# Substitutions in a nanobody modelled against an actinomycete acyl dehydratase

Target, an acyl dehydratase from Actinomycetes (possibly a single domain): MTLDTQTYAVTRADLVAYAEASGDHNPIHQDEDVARSVGLPGVIAHGMYTMALAARAVATWFPGAEVVSLGCKFTSPVVVPAEGAVDVVVAGEVKSSEDGLTTVALTVTSAGQKVLGMPKAVVRADG

Starting nanobody, numbered sequentially along the chain: QVQLQESGGGLVQPGGSLRLSCAASGTFSSLIFMGWYRQAPGKERELVASILNESTTKYAESVEGRFTISRDNVKNTLYLQMNSLKPEDTAMYYCRDIEYDSWGQGTQVTVSS

Co-folded model of the target and the binder:
Amino acid sequence: MTLDTQTYAVTRADLVAYAEASGDHNPIHQDEDVARSVGLPGVIAHGMYTMALAARAVATWFPGAEVVSLGCKFTSPVVVPAEGAVDVVVAGEVKSSEDGLTTVALTVTSAGQKVLGMPKAVVRADG
Amino acid sequence: QVQLQESGGGLVQPGGSLRLSCAASGTFSSLIFMGWYRQAPGKERELVASILNESTTKYAESVEGRFTISRDNVKNTLYLQMNSLKPEDTAMYYCRDIEYDSWGQGTQVTVSS
Repeated sequence: MTLDTQTYAVTRADLVAYAEASGDHNPIHQDEDVARSVGLPGVIAHGMYTMALAARAVATWFPGAEVVSLGCKFTSPVVVPAEGAVDVVVAGEVKSSEDGLTTVALTVTSAGQKVLGMPKAVVRADG
Repeated sequence: QVQLQESGGGLVQPGGSLRLSCAASGTFSSLIFMGWYRQAPGKERELVASILNESTTKYAESVEGRFTISRDNVKNTLYLQMNSLKPEDTAMYYCRDIEYDSWGQGTQVTVSS
């Protein structure tokens, strides 16, 4: 079963807010010159912020359900432009549902590239 | 959290070669942005090379053409191949997960006749 695709616009201001909330002030997420000096094409979103967007999509598809697990590998950064936004697109497919547990295969992309590898969520839909 | 362990340092003559290894372990199984840094006595730690995924690399000007950064994502291991070594390459070399700001303990490279 294919779930409704979720699209999230991500801005530099979002990363500033996330840094304050999370305490992760690594300058590669805010300072273009620092990011480029270490070999990045620009400022990038925190990997954990991208996972949080995936979790938000799951919560949207399964309101009130418990997210039992959300696992992935980071594969590509989300590059966030100085002005405007970049999209993070979260697609989902239900792979199985048994014993009150639903397994969702996720696809998370930005600028046409996968940003999470093998992302999968398990939710307790009736719990 | 990622744990990093460097190896492969040692004493080598000018013009020689060494290959450094950095084994990565921890709760994140893929590390997309890694680098090698070095610190010579009396100097600040500097970026030597970085790699984004498997293909996008950056090198310090002083090592370009002599050093090669690479990675094996199956083994979660980062490498630095160092050729044509010079006395100025003498430093403690550190592996870093640049996004999560994790560092190894370092491995000493000494280039001396």

All structures and effects on binding described here were computed, and none was measured.

## 1. Design F28K + I98V

F28K + I98V was predicted to bind far worse than the starting nanobody, the first incumbent. In CDR1, F28 had rested against target M48 and F74, while the backbone of I98 in CDR3 had hydrogen-bonded to target N26. Lysine brought a charge to a nonpolar patch and valine shortened a side chain, but the variant could not be placed reliably, so neither could be singled out.

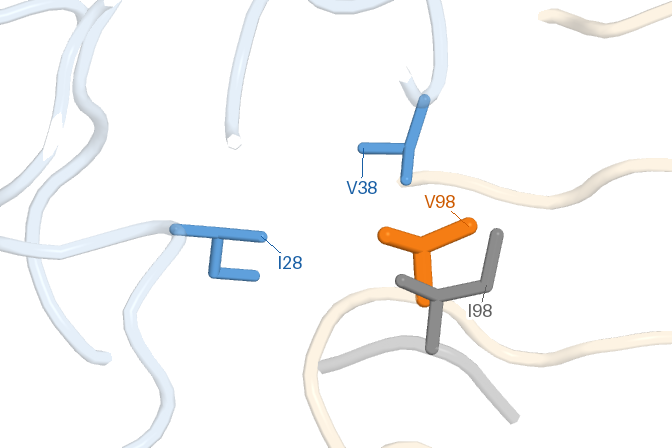
I98V beside target I28 and V38, with the old side chain in gray, the new one in orange and target residues in blue. In every panel, a dashed line is a polar contact in that particular model; the text goes by what most predictions agree on, which may be fewer bonds.

## 2. Design I32K + L52Q

With I32K + L52Q, predicted affinity fell sharply. I32 in CDR1 had lain along the target loop from F74 to P77, and L52 in CDR2 against target L40 and P77. No dependable complex emerged, plausibly because charged and polar groups compensate poorly for the water they shed on such surfaces.

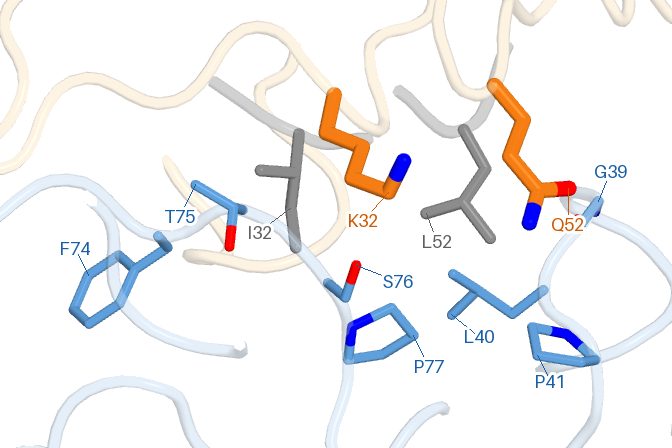
I32K + L52Q with target L40 and the F74–P77 loop.

## 3. Design N53S + E99D

N53S + E99D was predicted to impair binding severely. N53 in CDR2 had hydrogen-bonded to the backbone of target T75. E99 in CDR3 had touched target I28 and H29, bonded to the backbone of target G47, and used its own backbone to bond to target N26. Both replacements were shorter and may have fallen short of their partners, although the binding mode was too uncertain to show this.

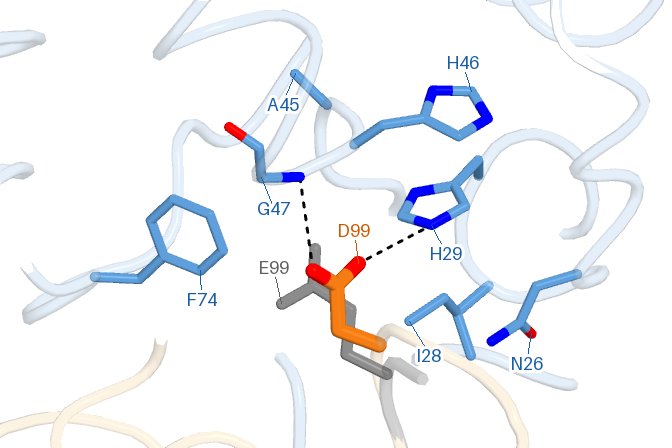
E99D among target N26, I28, H29 and G47.

## 4. Design S30Q + N53G

S30Q + N53G ranked worse than the incumbent. In CDR1, Q30 kept the serine's hydrogen bond to the backbone of target F74, added another to that of C72 and leaned on K73. G53, however, lost the bond to target T75 and only grazed that residue. Binder K58 also parted from target V38, and binder E99 from target I28 and H29. These losses apparently outweighed the glutamine's longer reach.

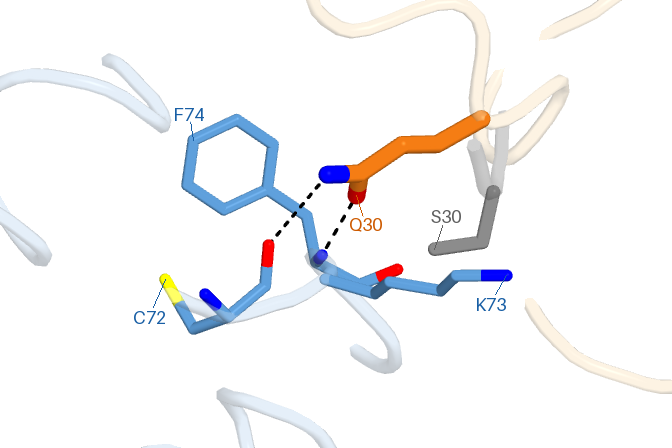
S30Q next to target C72, K73 and F74.

## 5. Design I98T + E99Q

The CDR3 pair I98T + E99Q was predicted to weaken binding greatly, and gave no credible pose. Both original residues had bonded to target N26 through their backbones, which the substitutions preserved chemically. The cause therefore probably lay in the side chains: less nonpolar bulk at position 98, or the loss of a carboxylate suited to accepting a hydrogen bond from the backbone of target G47.

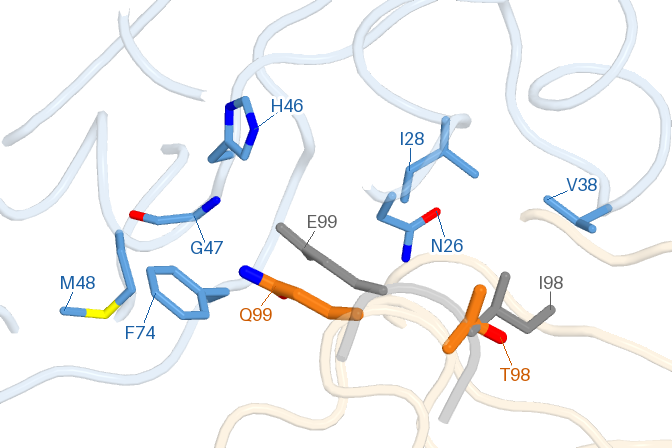
I98T + E99Q with target N26, I28, V38 and G47.

## 6. Design L52F + Y100H

Predicted affinity dropped steeply for L52F + Y100H. L52 had fitted against target L40 and P77, and Y100 in CDR3 against target F74. Phenylalanine may have been too bulky for the first site, or histidine too small and polar for the second. Without a trustworthy complex, the two explanations could not be separated.

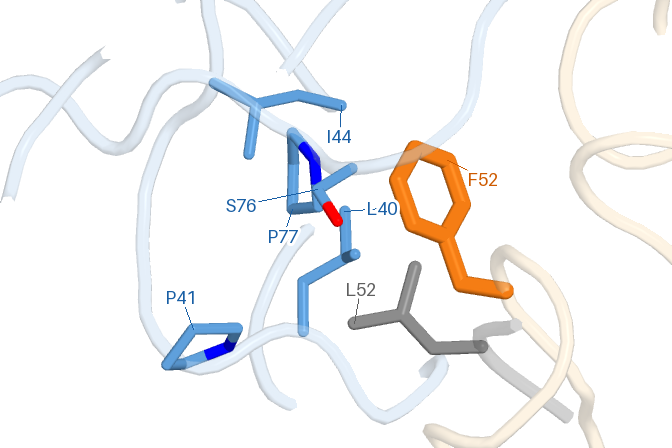
L52F near target L40, P41 and P77.

## 7. Design S29G + F33P

S29G + F33P ranked far worse. Within CDR1, S29 had only brushed target K73, whereas F33 had covered target V38, G39 and L40. Glycine loosens a backbone, and proline constrains it and removes an amide hydrogen, so the pair may have distorted the loop as well as stripping away nonpolar surface. The binder's position was left unresolved.

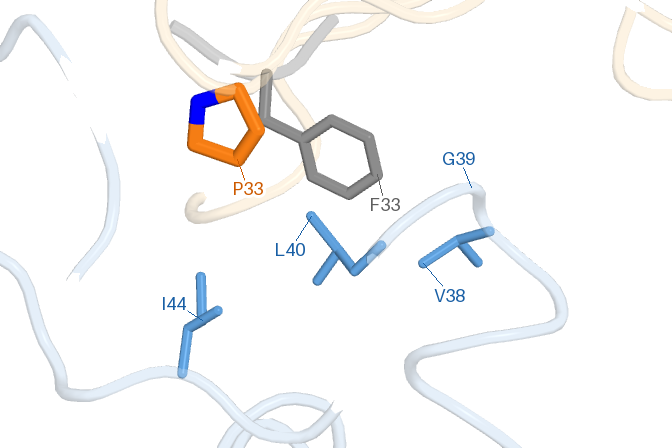
F33P facing target V38, G39 and L40.

## 8. Design F28Y + I32S

F28Y + I32S was predicted to bind worse. Y28 did not maintain the phenylalanine's contacts with target M48 and F74, and S32 retained only a glancing touch on target F74 where isoleucine had spanned the loop. Binder K58 gained a hydrogen bond to the backbone of target R36 but left V38, and binder E99 left target I28. Reduced nonpolar burial was the likely cost.

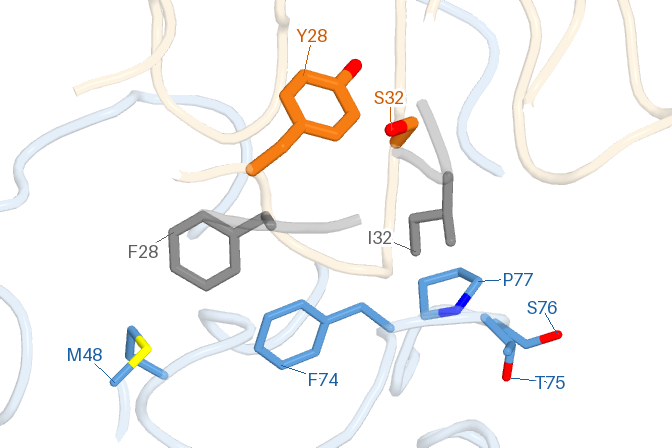
F28Y + I32S with target M48 and the F74–P77 loop.

## 9. Design L52I + D101Y

L52I + D101Y was predicted to impair binding. I52 still met target L40 but no longer P77. In CDR3, Y101 lay against target N26 and hydrogen-bonded to the backbones of H25 and N26, where the aspartate had made only marginal contact. These additions did not rescue the design, which suggested that bridging target L40 and P77 mattered more.

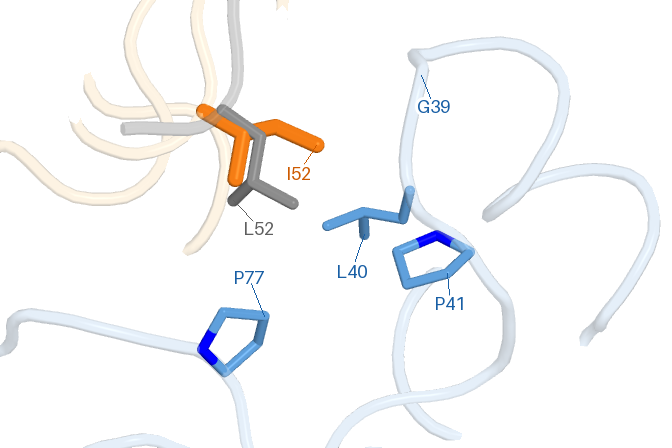
L52I beside target L40 and P77.

## 10. Design F28V + S30G

F28V + S30G left predicted affinity essentially unchanged, and the incumbent was kept. V28 gave up target M48 and F74 for faint contact with C72 and K73, while G30 lost the hydrogen bond to the backbone of target F74. That both losses were tolerated implied that neither the ring at position 28 nor the hydroxyl at position 30 was essential.

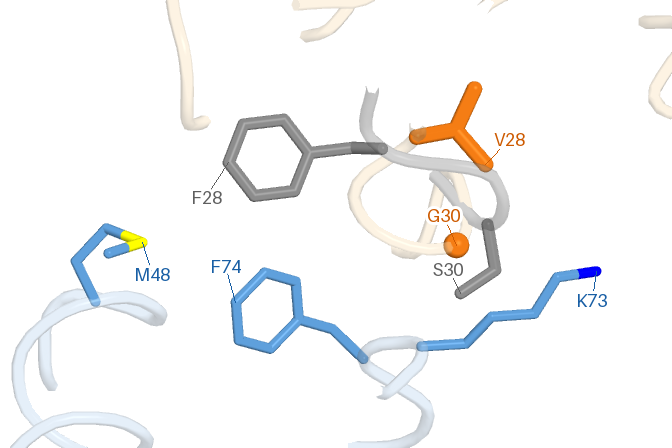
F28V + S30G with target M48, K73 and F74.

## 11. Design S30D + S50R

S30D + S50R was predicted to bind much worse, with no reliable arrangement of the chains. S30 had hydrogen-bonded to the backbone of target F74, and S50 in CDR2 to that of V38, in a target helix. Aspartate may have placed a charge too near nonpolar surface, and arginine may have overfilled a space suited to serine.

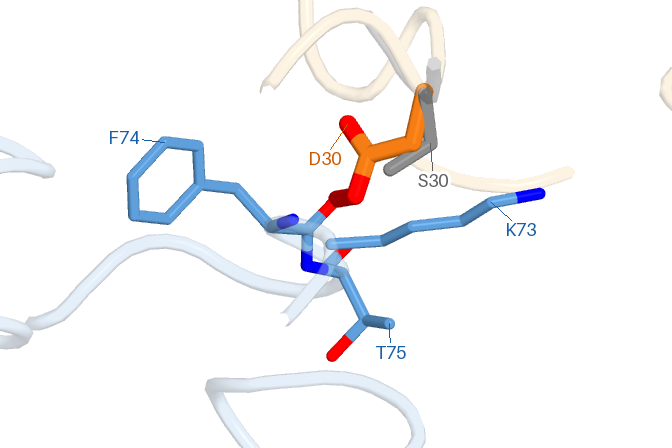
S30D alongside target K73, F74 and T75.

## 12. Design F28Y + Y100V

Predicted affinity fell with F28Y + Y100V. Neither new residue held a lasting contact, so F28's interactions with target M48 and F74 vanished together with Y100's against F74. Binder E99 also withdrew from target I28 and H29. Since design 10 had tolerated losing the F28 contacts, the smaller residue at position 100 was a reasonable suspect, though tyrosine at position 28 may have carried its own cost.

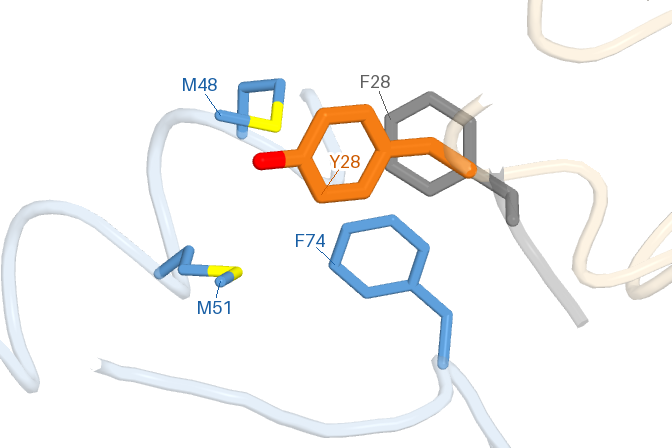
F28Y near target M48, M51 and F74.

## 13. Design L52M + N53T

The CDR2 pair L52M + N53T was predicted to weaken binding. Methionine preserved the contacts with target L40 and P77, but threonine merely skimmed target T75 and S76 and lacked the asparagine's backbone hydrogen bond. Binder I32 also lost target T75, and binder E99 lost target I28. As in design 4, the result was consistent with N53 helping to hold the target loop.

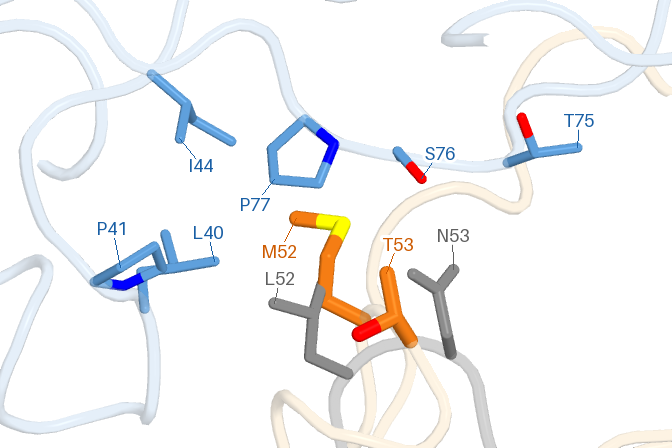
L52M + N53T with target L40, T75, S76 and P77.

## 14. Design F33Y + S50A

F33Y + S50A ranked far worse and yielded no convincing complex. The pair added a hydroxyl to the ring that had covered target V38, G39 and L40, and removed the one that had bonded to the backbone of target V38. Either a buried, unpartnered hydroxyl or the missing bond could have been responsible.

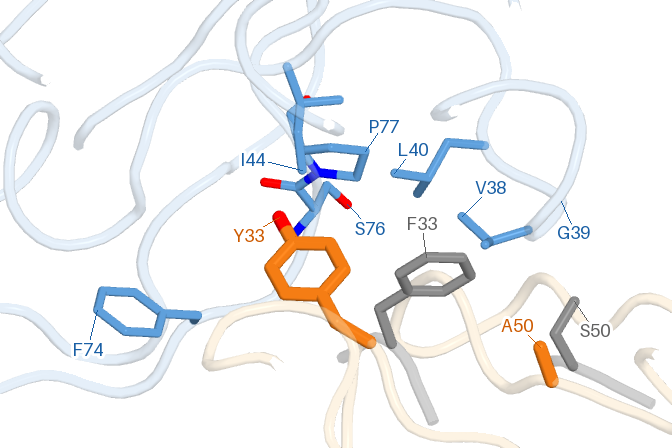
F33Y + S50A around target V38, G39 and L40.

## 15. Design S30F + I32L

S30F + I32L was predicted to improve binding and became the incumbent. F30 traded the serine's hydrogen bond for nonpolar contact with target M48 and F74, the patch previously occupied by F28, which now had no persistent partner. L32 reproduced the isoleucine's contacts from target F74 to P77. The ring may have fitted this patch better from position 30, but the leucine's contribution was not isolated.

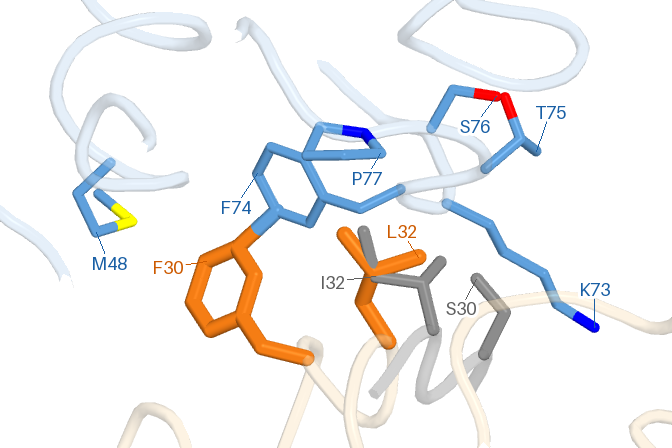
S30F + I32L with target M48 and the F74–P77 loop.

## 16. Design L32T + I98E

Relative to the new incumbent, L32T + I98E was predicted to bind far worse and was discarded. L32 had lined the target's F74–P77 loop, and the I98 backbone had bonded to target N26. The variant's pose was uncertain, but its outcome matched the earlier pattern: every polar replacement at either position had belonged to a poorer design.

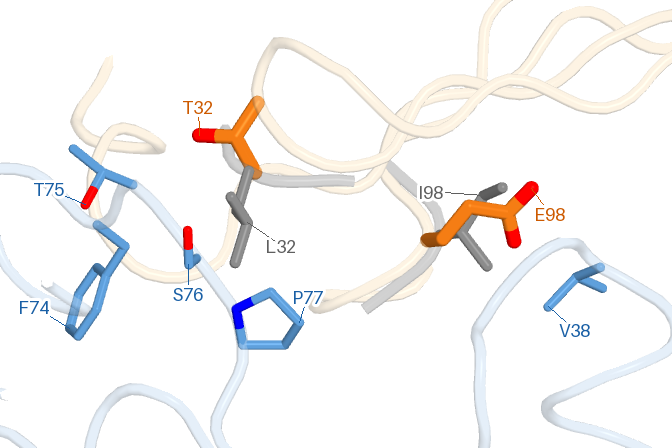
L32T + I98E, laid onto the earlier design's pose, with target V38 and the F74–P77 loop.

## 17. Design F28L + S29A

Predicted affinity rose with F28L + S29A, and both substitutions were carried forward. L28 replaced the disengaged phenylalanine and lightly touched target K73. A29 formed a backbone-to-backbone hydrogen bond with target F74, which the serine had only grazed. Binder F30 extended its contacts to target G47 and M51, and binder Y100 reached target M48. The smaller residues probably let CDR1 settle more closely against the target.

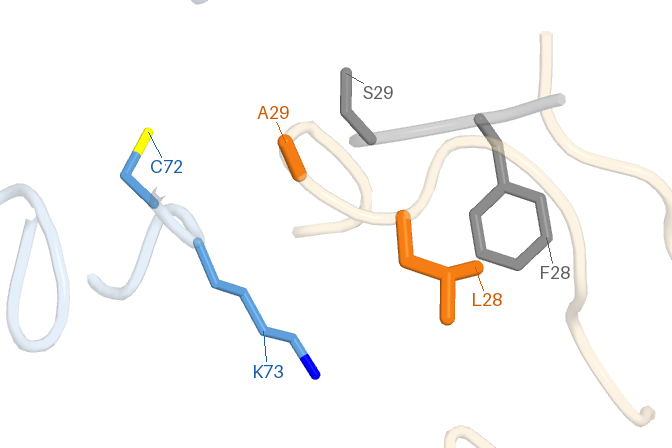
F28L + S29A beside target C72 and K73.

## 18. Design F33L + R96T

F33L + R96T was predicted to strengthen binding and replaced the incumbent. L33 kept target L40 but released V38 and G39, while binder I98 gained contact with target V38. At position 96 in CDR3, neither arginine nor threonine engaged the target consistently. Trimming these side chains may have relieved crowding, although the contacts alone did not explain the gain.

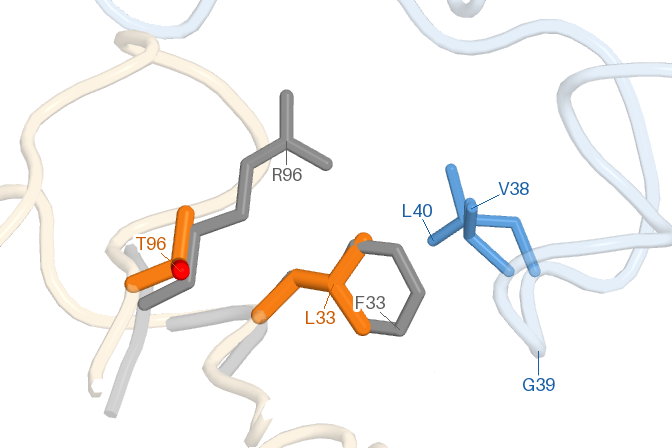
F33L + R96T with target V38, G39 and L40.

## The final design and what the predictions favored

Design 18 was the best overall, combining F28L + S29A + S30F + I32L + F33L + R96T. It was predicted to bind far better than the starting nanobody, and its interface was modelled with confidence.

Final sequence: QVQLQESGGGLVQPGGSLRLSCAASGTLAFLLLMGWYRQAPGKERELVASILNESTTKYAESVEGRFTISRDNVKNTLYLQMNSLKPEDTAMYYCTDIEYDSWGQGTQVTVSS

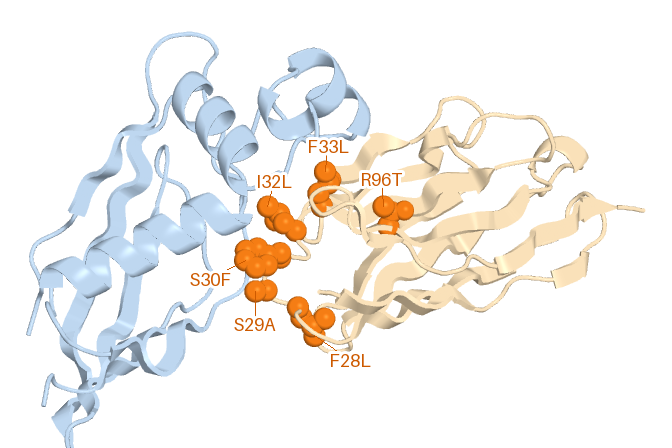
The whole final complex, with the target in pale blue, the binder in pale orange and side chains that differ from the start as orange spheres.

The predictions favored nonpolar side chains on neighboring target surfaces. Binder F30 covered target G47, M48, M51 and F74, with Y100 also against M48. Leucine or isoleucine at binder position 32 lined the target's F74–P77 loop, and binder L52 bridged target L40 and P77. Binder L33 met target L40, while I98 and framework L47 met target V38. Aromatic bulk was dispensable at binder positions 28 and 33.

The polar anchors mostly addressed the target's backbone: binder A29 bonded to F74, S50 to V38, N53 to T75, E99 to G47, and Y100 to G47 and M48. The backbones of binder I98 and E99 held target N26, and framework N76 bonded to target K73.

The predictions thus favored keeping a small hydroxyl side chain at binder position 50, asparagine at 53, glutamate at 99 and tyrosine at 100. They argued against polar or charged residues at positions 32 and 98, departures from leucine at 52, proline or tyrosine at 33, and lysine or tyrosine at 28. Because every substitution was made as part of a pair, these preferences remained inferences from combinations.